# Residue replacements in a minibinder against Marinobacterium phosphohistidine phosphatase

The target is phosphohistidine phosphatase from Marinobacterium.

Target sequence: MKILTLIRHAKSSWADPALADFERPLNHRGQRDLPGLVQRMQRQGPRPDQLHYSPALRTRLTAEPLKDAFNLHDDEALCSPTLYEADASALLDVLRRLPNSVNHTMLVGHNPGLLELVQQLCPEAPERLPTGTIIQLQLMISHWSALQCGCARKLWLDYPKLHRSARK

Starting binder sequence: QEPPILIPAREFDEFAAWIREYAAKRGLNFANLMGFRVRHLREFRRLLREFREDAARTGWSERYRRRNQ

Computed backbone of the complex, before any changes:
């Protein structure tokens, strides 16, 4: 049994048009939502065997507190240029090559590729993944190389709006 | 098909800093270098190898860590 936890980075800023996309930081809302995202992921668990993340600033800023919260070693938190704005095919290629000793992979990435991947893997997929969404999938496979359409069921879906009160 | 590039988190931070210096010395834009190269993995691997060789030969990473303690 394999677990895949997919996280769309926290909300990023569009305020500075001079910044390249690769360098866009989190906006105020993203920064505000991130501690709660990390706390809820930590409570849900389990600890991932590996955390993979895109090299974009917004994904690195989202992944860093997750690495810290789970006390991941440097060789368990892996930055991959392949994940930068990756489509579903590129994401599948990364995941299918994972060693079978890895049972839980956490991945911080981007839409639309993350949503496309979830919709391919999981019949119960949501129509959208807002920024800061965590979706945890149980994969009905014994080896990562067997990852294929329809192999997943949803264990958990979380996003910041679920935790906002009408005030604050 | 080449395998995905996987870089431990601490090494990536050092590599990114090294690339900023690399780009500045050559009058290149860091974001263009990184953004373009992530779509051209062969060129990305070459640059990563250059970083690793430079760090091993000159102690660049060790000096970077001291500056940023």
């Amino acid at each position: 049994m394999k677990i895949l936890t997919l996280i769309r980075h926290a909300k990023s800023s569009w305020a500075d048009p001079a910044l390249a996309d690769f360098e866009r930081p989190l906006n105020h809302r993203g920064q505000r939502d991130l501690p709660g995202l990390v706390q809820r992921m930590q409570r849900q668990g389990p600890r991932p065997d590996q955390l993979h993340y895109s090299p974009a600033l917004r994904t690195r800023l989202t992944a860093e507190p997750l690495k810290d919260a789970f006390n991941l070693h440097d060789d368990e938190a892996l930055c991959s240029p392949t994940l930068y704005e990756a489509d579903a095919s590129a994401l599948l290629d990364v995941l299918r090559r994972l060693p079978n000793s890895v049972n839980h992979t956490m991945l911080v990435g981007h839409n639309p590729g993350l949503l496309e991947l979830v919709q391919q893997l999981c019949p119960e997929a949501p129509e959208r993944l807002p920024t800061g969404t965590i979706i945890q999938l149980q994969l009905m496979i014994s080896h990562w190389s067997a990852l294929q359409c329809g192999c997943a069921r949803k264990l958990w879906l979380d996003y910041p709006k679920l935790h906002r009160s009408a005030r604050k | 098909q080449e395998p995905p590039i996987l870089i431990p988190a601490r090494e990536f931070d050092e590599f990114a800093a090294w690339i900023r210096e690399y780009a500045a010395k050559r009058g290149l834009n860091f974001a263009n270098l990184m953004g373009f190269r992530v779509r051209h993995l062969r060129e990305f691997r070459r640059l990563l190898r250059e970083f690793r060789e430079d760090a091993a030969r000159t102690g660049w990473s060790e000096r970077y860590r001291r500056r940023n303690q």

All structures here are computed, and every statement about binding is inferred from them rather than measured.

## Step 1: M34D

Replacing M34 with aspartate in helix 2 of the binder is predicted to impair binding. The methionine rests against the ring of target F22, whereas the aspartate finds no lasting partner. A short, charged side chain is probably a poor substitute for a long, nonpolar one beside an aromatic surface. The starting design remains the parent sequence, the best so far and the basis for the next step.

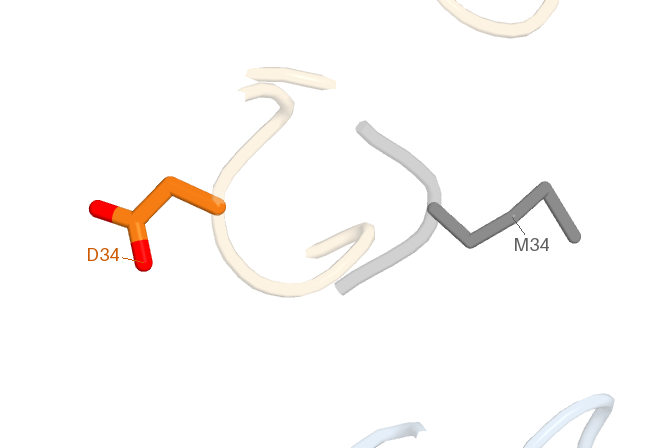
M34D, with the old binder laid onto the new pose, the old side chain in gray and the new in orange; target residues, blue in close-ups, are too distant to be drawn here. Only one of the repeated predictions is pictured each time, with dashes for its possible hydrogen bonds; some don't hold up in repeat predictions, and the text doesn't count them.

## Step 2: R10H

In helix 1, R10H is expected to reduce affinity. The arginine only grazes target D74, and the histidine lies more fully against it, so closer contact does not account for the result. One possibility is that histidine, mostly uncharged at neutral pH, gives up a longer-range attraction to the acidic D74. The parent sequence keeps R10.

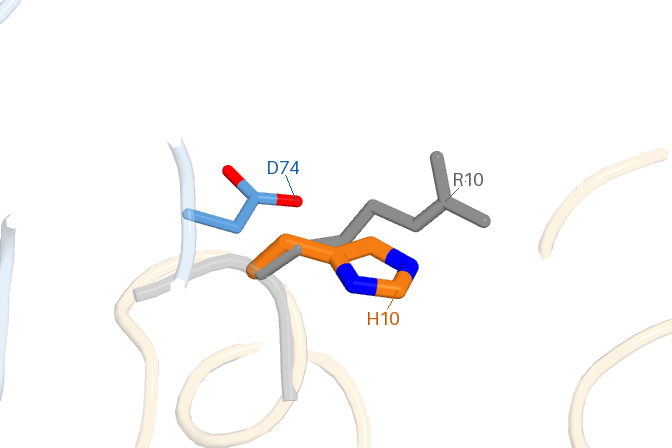
R10H in the binder, shown with target D74.

## Step 3: P4A

Predicted binding is essentially unchanged by P4A, in the binder's N-terminal loop. The proline lies against target V94 and R97, while the smaller alanine just brushes R97. Elsewhere, binder F30 comes into contact with target E23. The proline's contacts appear to be dispensable, or else their loss is offset. The replacement is not carried forward.

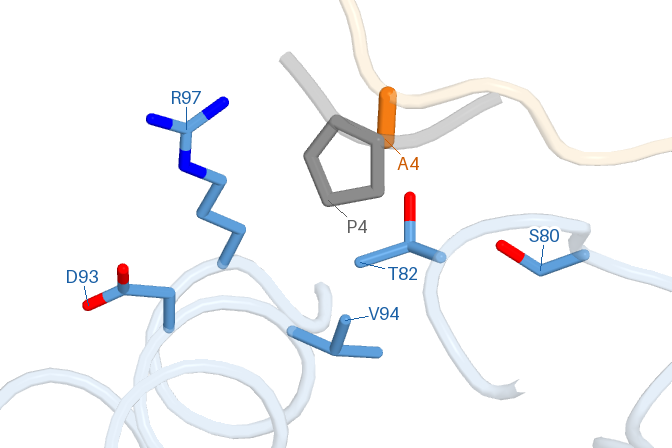
P4A in the binder, with target S80, T82, D93, V94 and R97.

## Step 4: I7T

I7T, further along the same loop, is predicted to impair binding severely. In the parent sequence, the backbone of I7 forms a hydrogen bond with the backbone of target C79, which lies in a strand. With threonine, the binder can no longer be placed reliably on the target. Threonine offers the same backbone groups, so that bond alone does not explain the loss. Both side chains branch at the beta carbon, which points to threonine's polar hydroxyl as a likely cause. I7 stays.

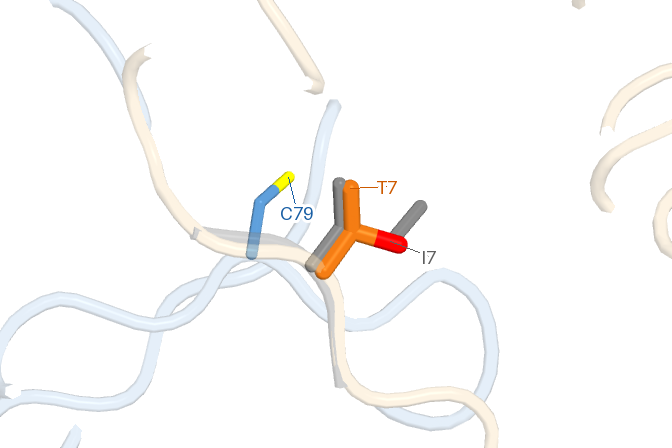
I7T in the binder, beside target C79.

## Step 5: P3I

The loop replacement P3I is expected to leave affinity about where it was. Proline and isoleucine each make only glancing contact with target R97, and a new contact between binder Q1 and target D93 brings no evident benefit. Position 3 seems too peripheral for a larger hydrophobic side chain to matter, and the parent sequence is unchanged.

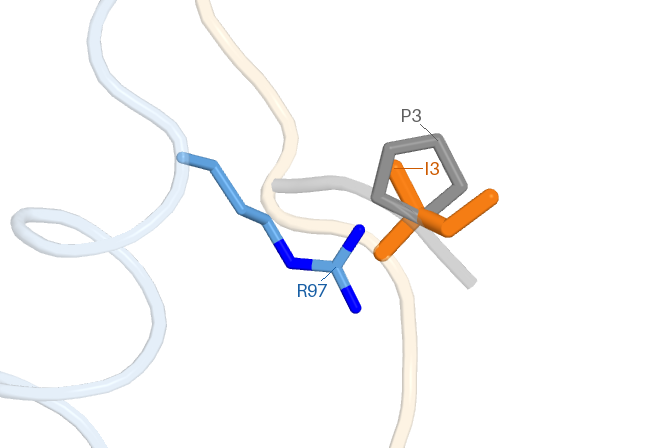
P3I in the binder, shown with target R97.

## Step 6: F12D

A large reduction in affinity is expected from F12D, in helix 1. The phenylalanine sits against target P55, R60 and C79, bridging a loop, a helix and a strand, and the aspartate variant yields no dependable model of the complex. An aromatic ring suits the nonpolar surfaces of proline and cysteine and can lie along an arginine side chain. Aspartate could in principle pair with R60, but it probably leaves this space unfilled and puts a charge against nonpolar atoms. F12 is retained.

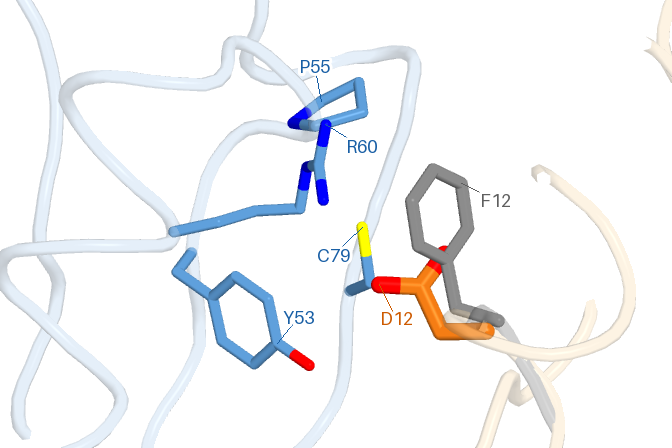
F12D, with the variant laid onto the earlier design's pose among target Y53, P55, R60 and C79.

## Step 7: G35I

In helix 2, G35I is predicted to improve binding. Glycine makes no persistent contact with the target, whereas isoleucine reaches target F22, the ring already touched by binder M34. Added nonpolar contact is a plausible reason, and replacing a flexible glycine may also steady the helix. The N-terminal loop changes too: binder E2 gains a backbone hydrogen bond to target R97, and binder P4 loses contact with target V94. The benefit therefore need not be wholly local. This variant becomes the parent sequence.

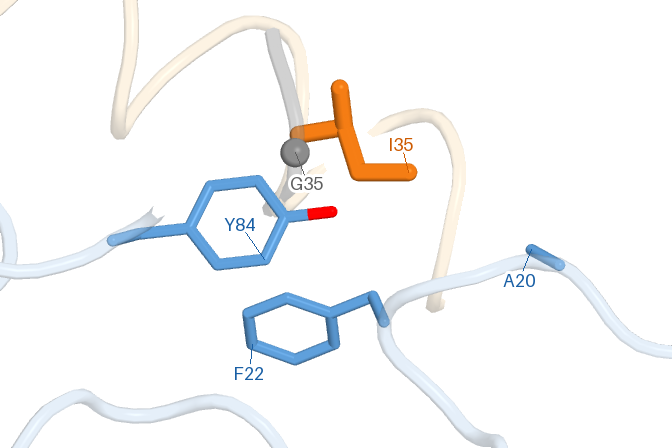
G35I in the binder, with target A20, F22 and Y84.

## Step 8: I7V

I7V, in the N-terminal loop, is predicted to have little effect on binding. Valine preserves the main-chain hydrogen bond with target C79. The comparison with step 4 is informative, because valine and threonine have nearly the same shape, with a methyl in one where the other has a hydroxyl. Although the parent sequences differ at position 35, the contrast suggests that position 7 can be shortened as long as it stays nonpolar. With no gain, I7 is kept.

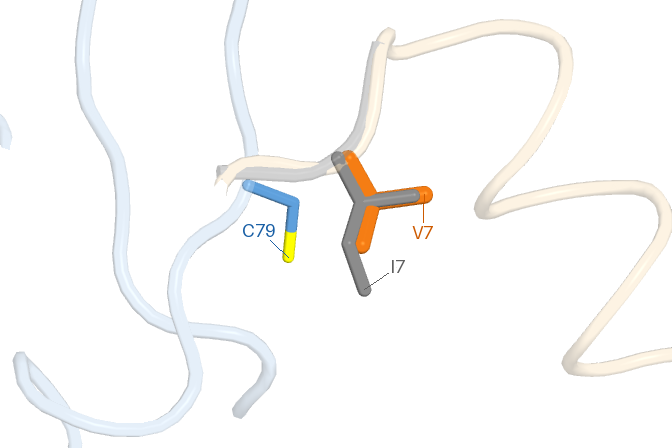
I7V in the binder, beside target C79.

## Step 9: R10K

Affinity is expected to hold steady with R10K, in helix 1. In the current parent sequence the arginine lies against target D74, and lysine does the same. Binder F30 gains contact with target F22, while binder A9 loses a main-chain hydrogen bond with target D74. That lysine is tolerated and histidine is not fits a preference for positive charge near this aspartate. R10 remains in place.

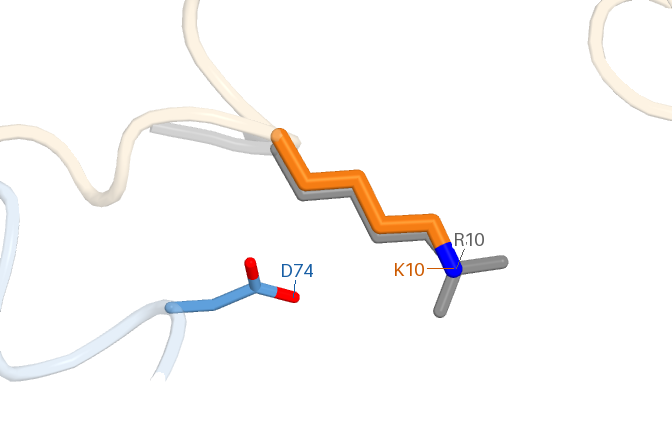
R10K in the binder, shown with target D74.

## Step 10: A31G

Replacing A31 with glycine in helix 2 is expected to enhance affinity. The alanine rests on target E23, whereas glycine only skims target A20, F22 and E23, so the residue's own contacts do not explain the gain. Its neighbour, binder F30, now meets target F22. Glycine usually costs helix stability, but losing the methyl group may let this segment settle more comfortably on the target. The same F30 contact appears without benefit in step 9, so it is unlikely to be the whole reason. A31G joins G35I in the parent sequence.

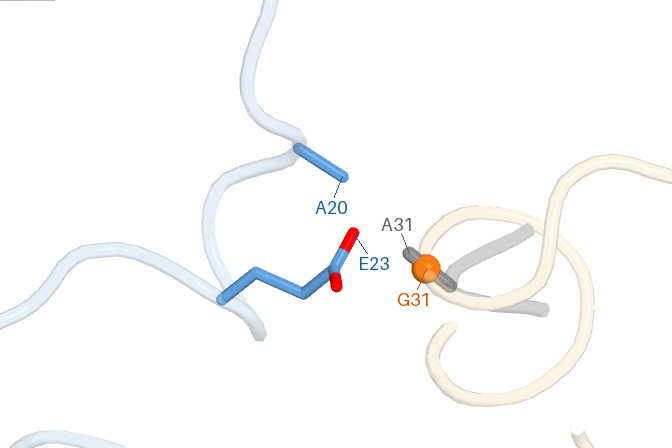
A31G in the binder, with target A20 and E23.

## Step 11: A16L

Binding is predicted to improve with A16L, in helix 1. Alanine has no consistent target contact, while leucine extends to target F22 and R60. Position 16 lies one helical turn from binder F12, and leucine probably fills a gap between the surface covered by that ring and the surface covered by helix 2. Binder I35 also gains contact with target D21. A salt bridge between binder R20 and target E23 is lost, apparently at a smaller cost than the new packing repays. A16L is carried forward.

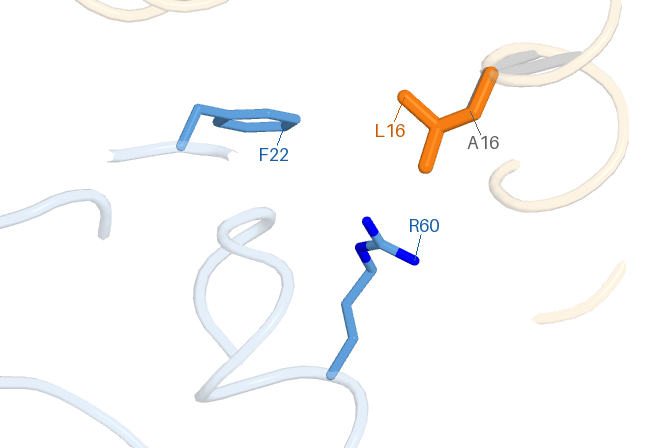
A16L in the binder, with target F22 and R60.

## Step 12: F12E

F12E, in helix 1, is predicted to impair binding greatly. The phenylalanine still contacts target P55, R60 and C79 in the parent sequence, and with glutamate no trustworthy bound arrangement emerges. Glutamate reaches further than aspartate but fares similarly, even with binder L16 now nearby. Together the two replacements suggest that this site needs nonpolar bulk more than a countercharge for R60. The parent sequence keeps F12.

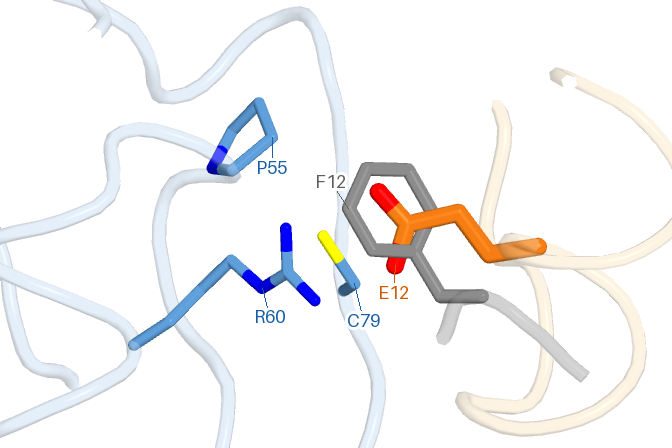
F12E in the binder, among target P55, R60 and C79.

## Step 13: P4W

Tryptophan in place of P4, in the N-terminal loop, is expected to reduce affinity. The proline now touches target R97, and the tryptophan spans both V94 and R97, but the backbone hydrogen bond from binder E2 to target R97 disappears. Because alanine is tolerated in step 3, bulk seems a likelier cause than the loss of proline's rigidity. The large ring may displace the start of the loop. P4W is set aside.

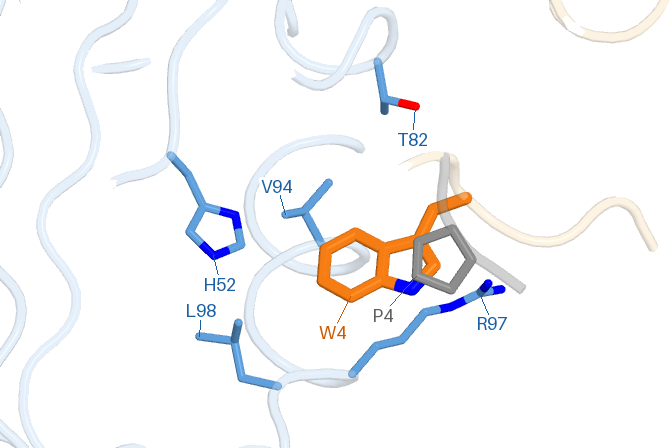
P4W in the binder, with target H52, T82, V94, R97 and L98.

## Step 14: I35G

I35G, which restores the original residue in helix 2, is predicted to leave binding about the same. Isoleucine lies against target D21 and F22, while glycine scarcely reaches F22. Binder E2 loses its backbone hydrogen bond to target R97 and binder L6 leaves target L78, but binder R39 gains a hydrogen bond to target Y84.

The advantage of isoleucine in step 7 thus seems to depend on its surroundings. With binder L16 and F30 now also covering target F22, I35 may be partly redundant, or the new hydrogen bond may compensate for its removal. The reversal offers no gain, so I35 stays.

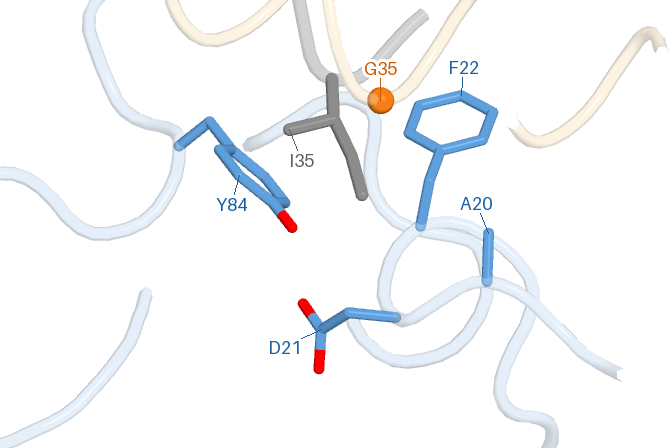
I35G in the binder, with target A20, D21, F22 and Y84.

## Step 15: I7R

The loop replacement I7R is expected to reduce affinity sharply. The parent sequence holds the main-chain hydrogen bond between I7 and target C79, whereas the position of the arginine variant on the target is uncertain. Any attraction to the nearby target D74 appears insufficient. Taken with threonine and valine, the result suggests that a compact nonpolar side chain helps seat the loop against the target's strand. I7 is retained.

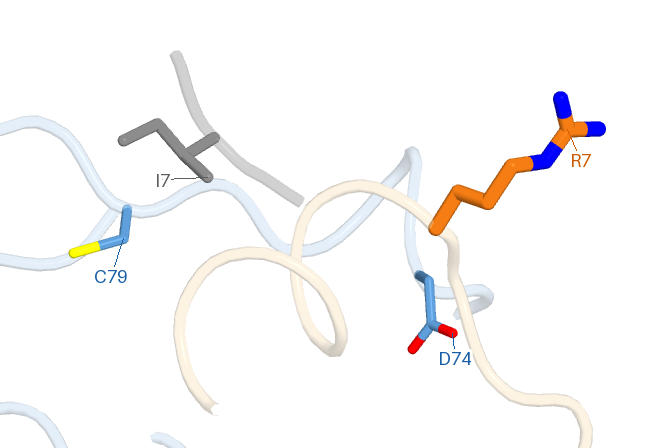
I7R, with the variant laid onto the earlier design's pose near target D74 and C79.

## Step 16: L16F

In helix 1, L16F is predicted to impair binding severely. Phenylalanine touches target F22 and R60 just as leucine does, so its direct partners do not explain so large a change. Elsewhere, binder F30 loses contact with target F22, binder E2 loses its backbone hydrogen bond to target R97, and binder P4 regains target V94. The rigid ring may crowd a space that alanine underfills and leucine fits. The parent sequence keeps L16.

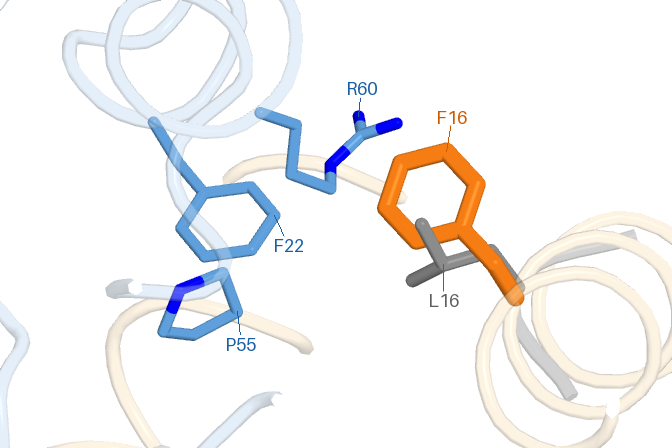
L16F in the binder, with target F22, P55 and R60.

## Final sequence

The best design carries A16L, A31G and G35I. It is predicted to bind far better than the starting design, and its interface is modelled with confidence.

Final binder sequence: QEPPILIPAREFDEFLAWIREYAAKRGLNFGNLMIFRVRHLREFRRLLREFREDAARTGWSERYRRRNQ

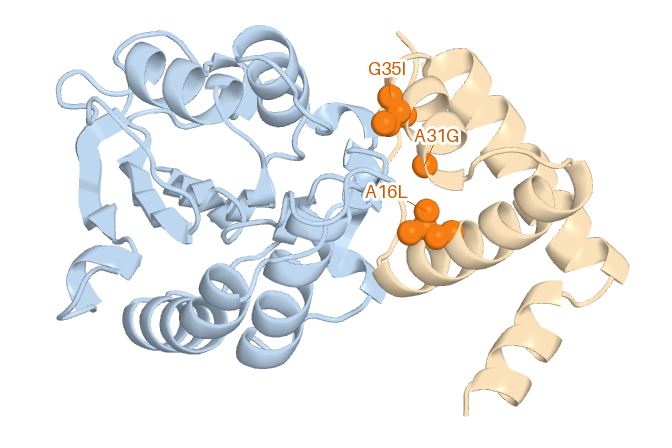
The whole final complex, with the target in pale blue, the binder in pale orange and the side chains that differ from the start as orange spheres.

## What this target wants from a binder

The predictions favor a binder that runs along the target's strand at A77 to S80, with backbone hydrogen bonds from binder I5, I7 and A9 to target S80, C79 and A77, respectively. Position 7 does best with a branched nonpolar side chain, either isoleucine or valine. In helix 1, they favor phenylalanine at position 12, against target P55, R60 and C79, and arginine or lysine at position 10, near target D74.

They also favor well-fitted hydrophobic cover for target F22, supplied by binder L16, F30, M34 and I35. Leucine is the best of the residues tried at position 16, and glycine is preferred to alanine at 31, while isoleucine at 35 appears optional once both are present. Binder V38, L41 and F44 lie against target P81, and binder R39 forms a salt bridge with target E85, although no replacement tests these contacts.

The models argue against acidic residues at binder positions 12 and 34, threonine or arginine at 7, histidine at 10, and large aromatic rings at 4 and 16.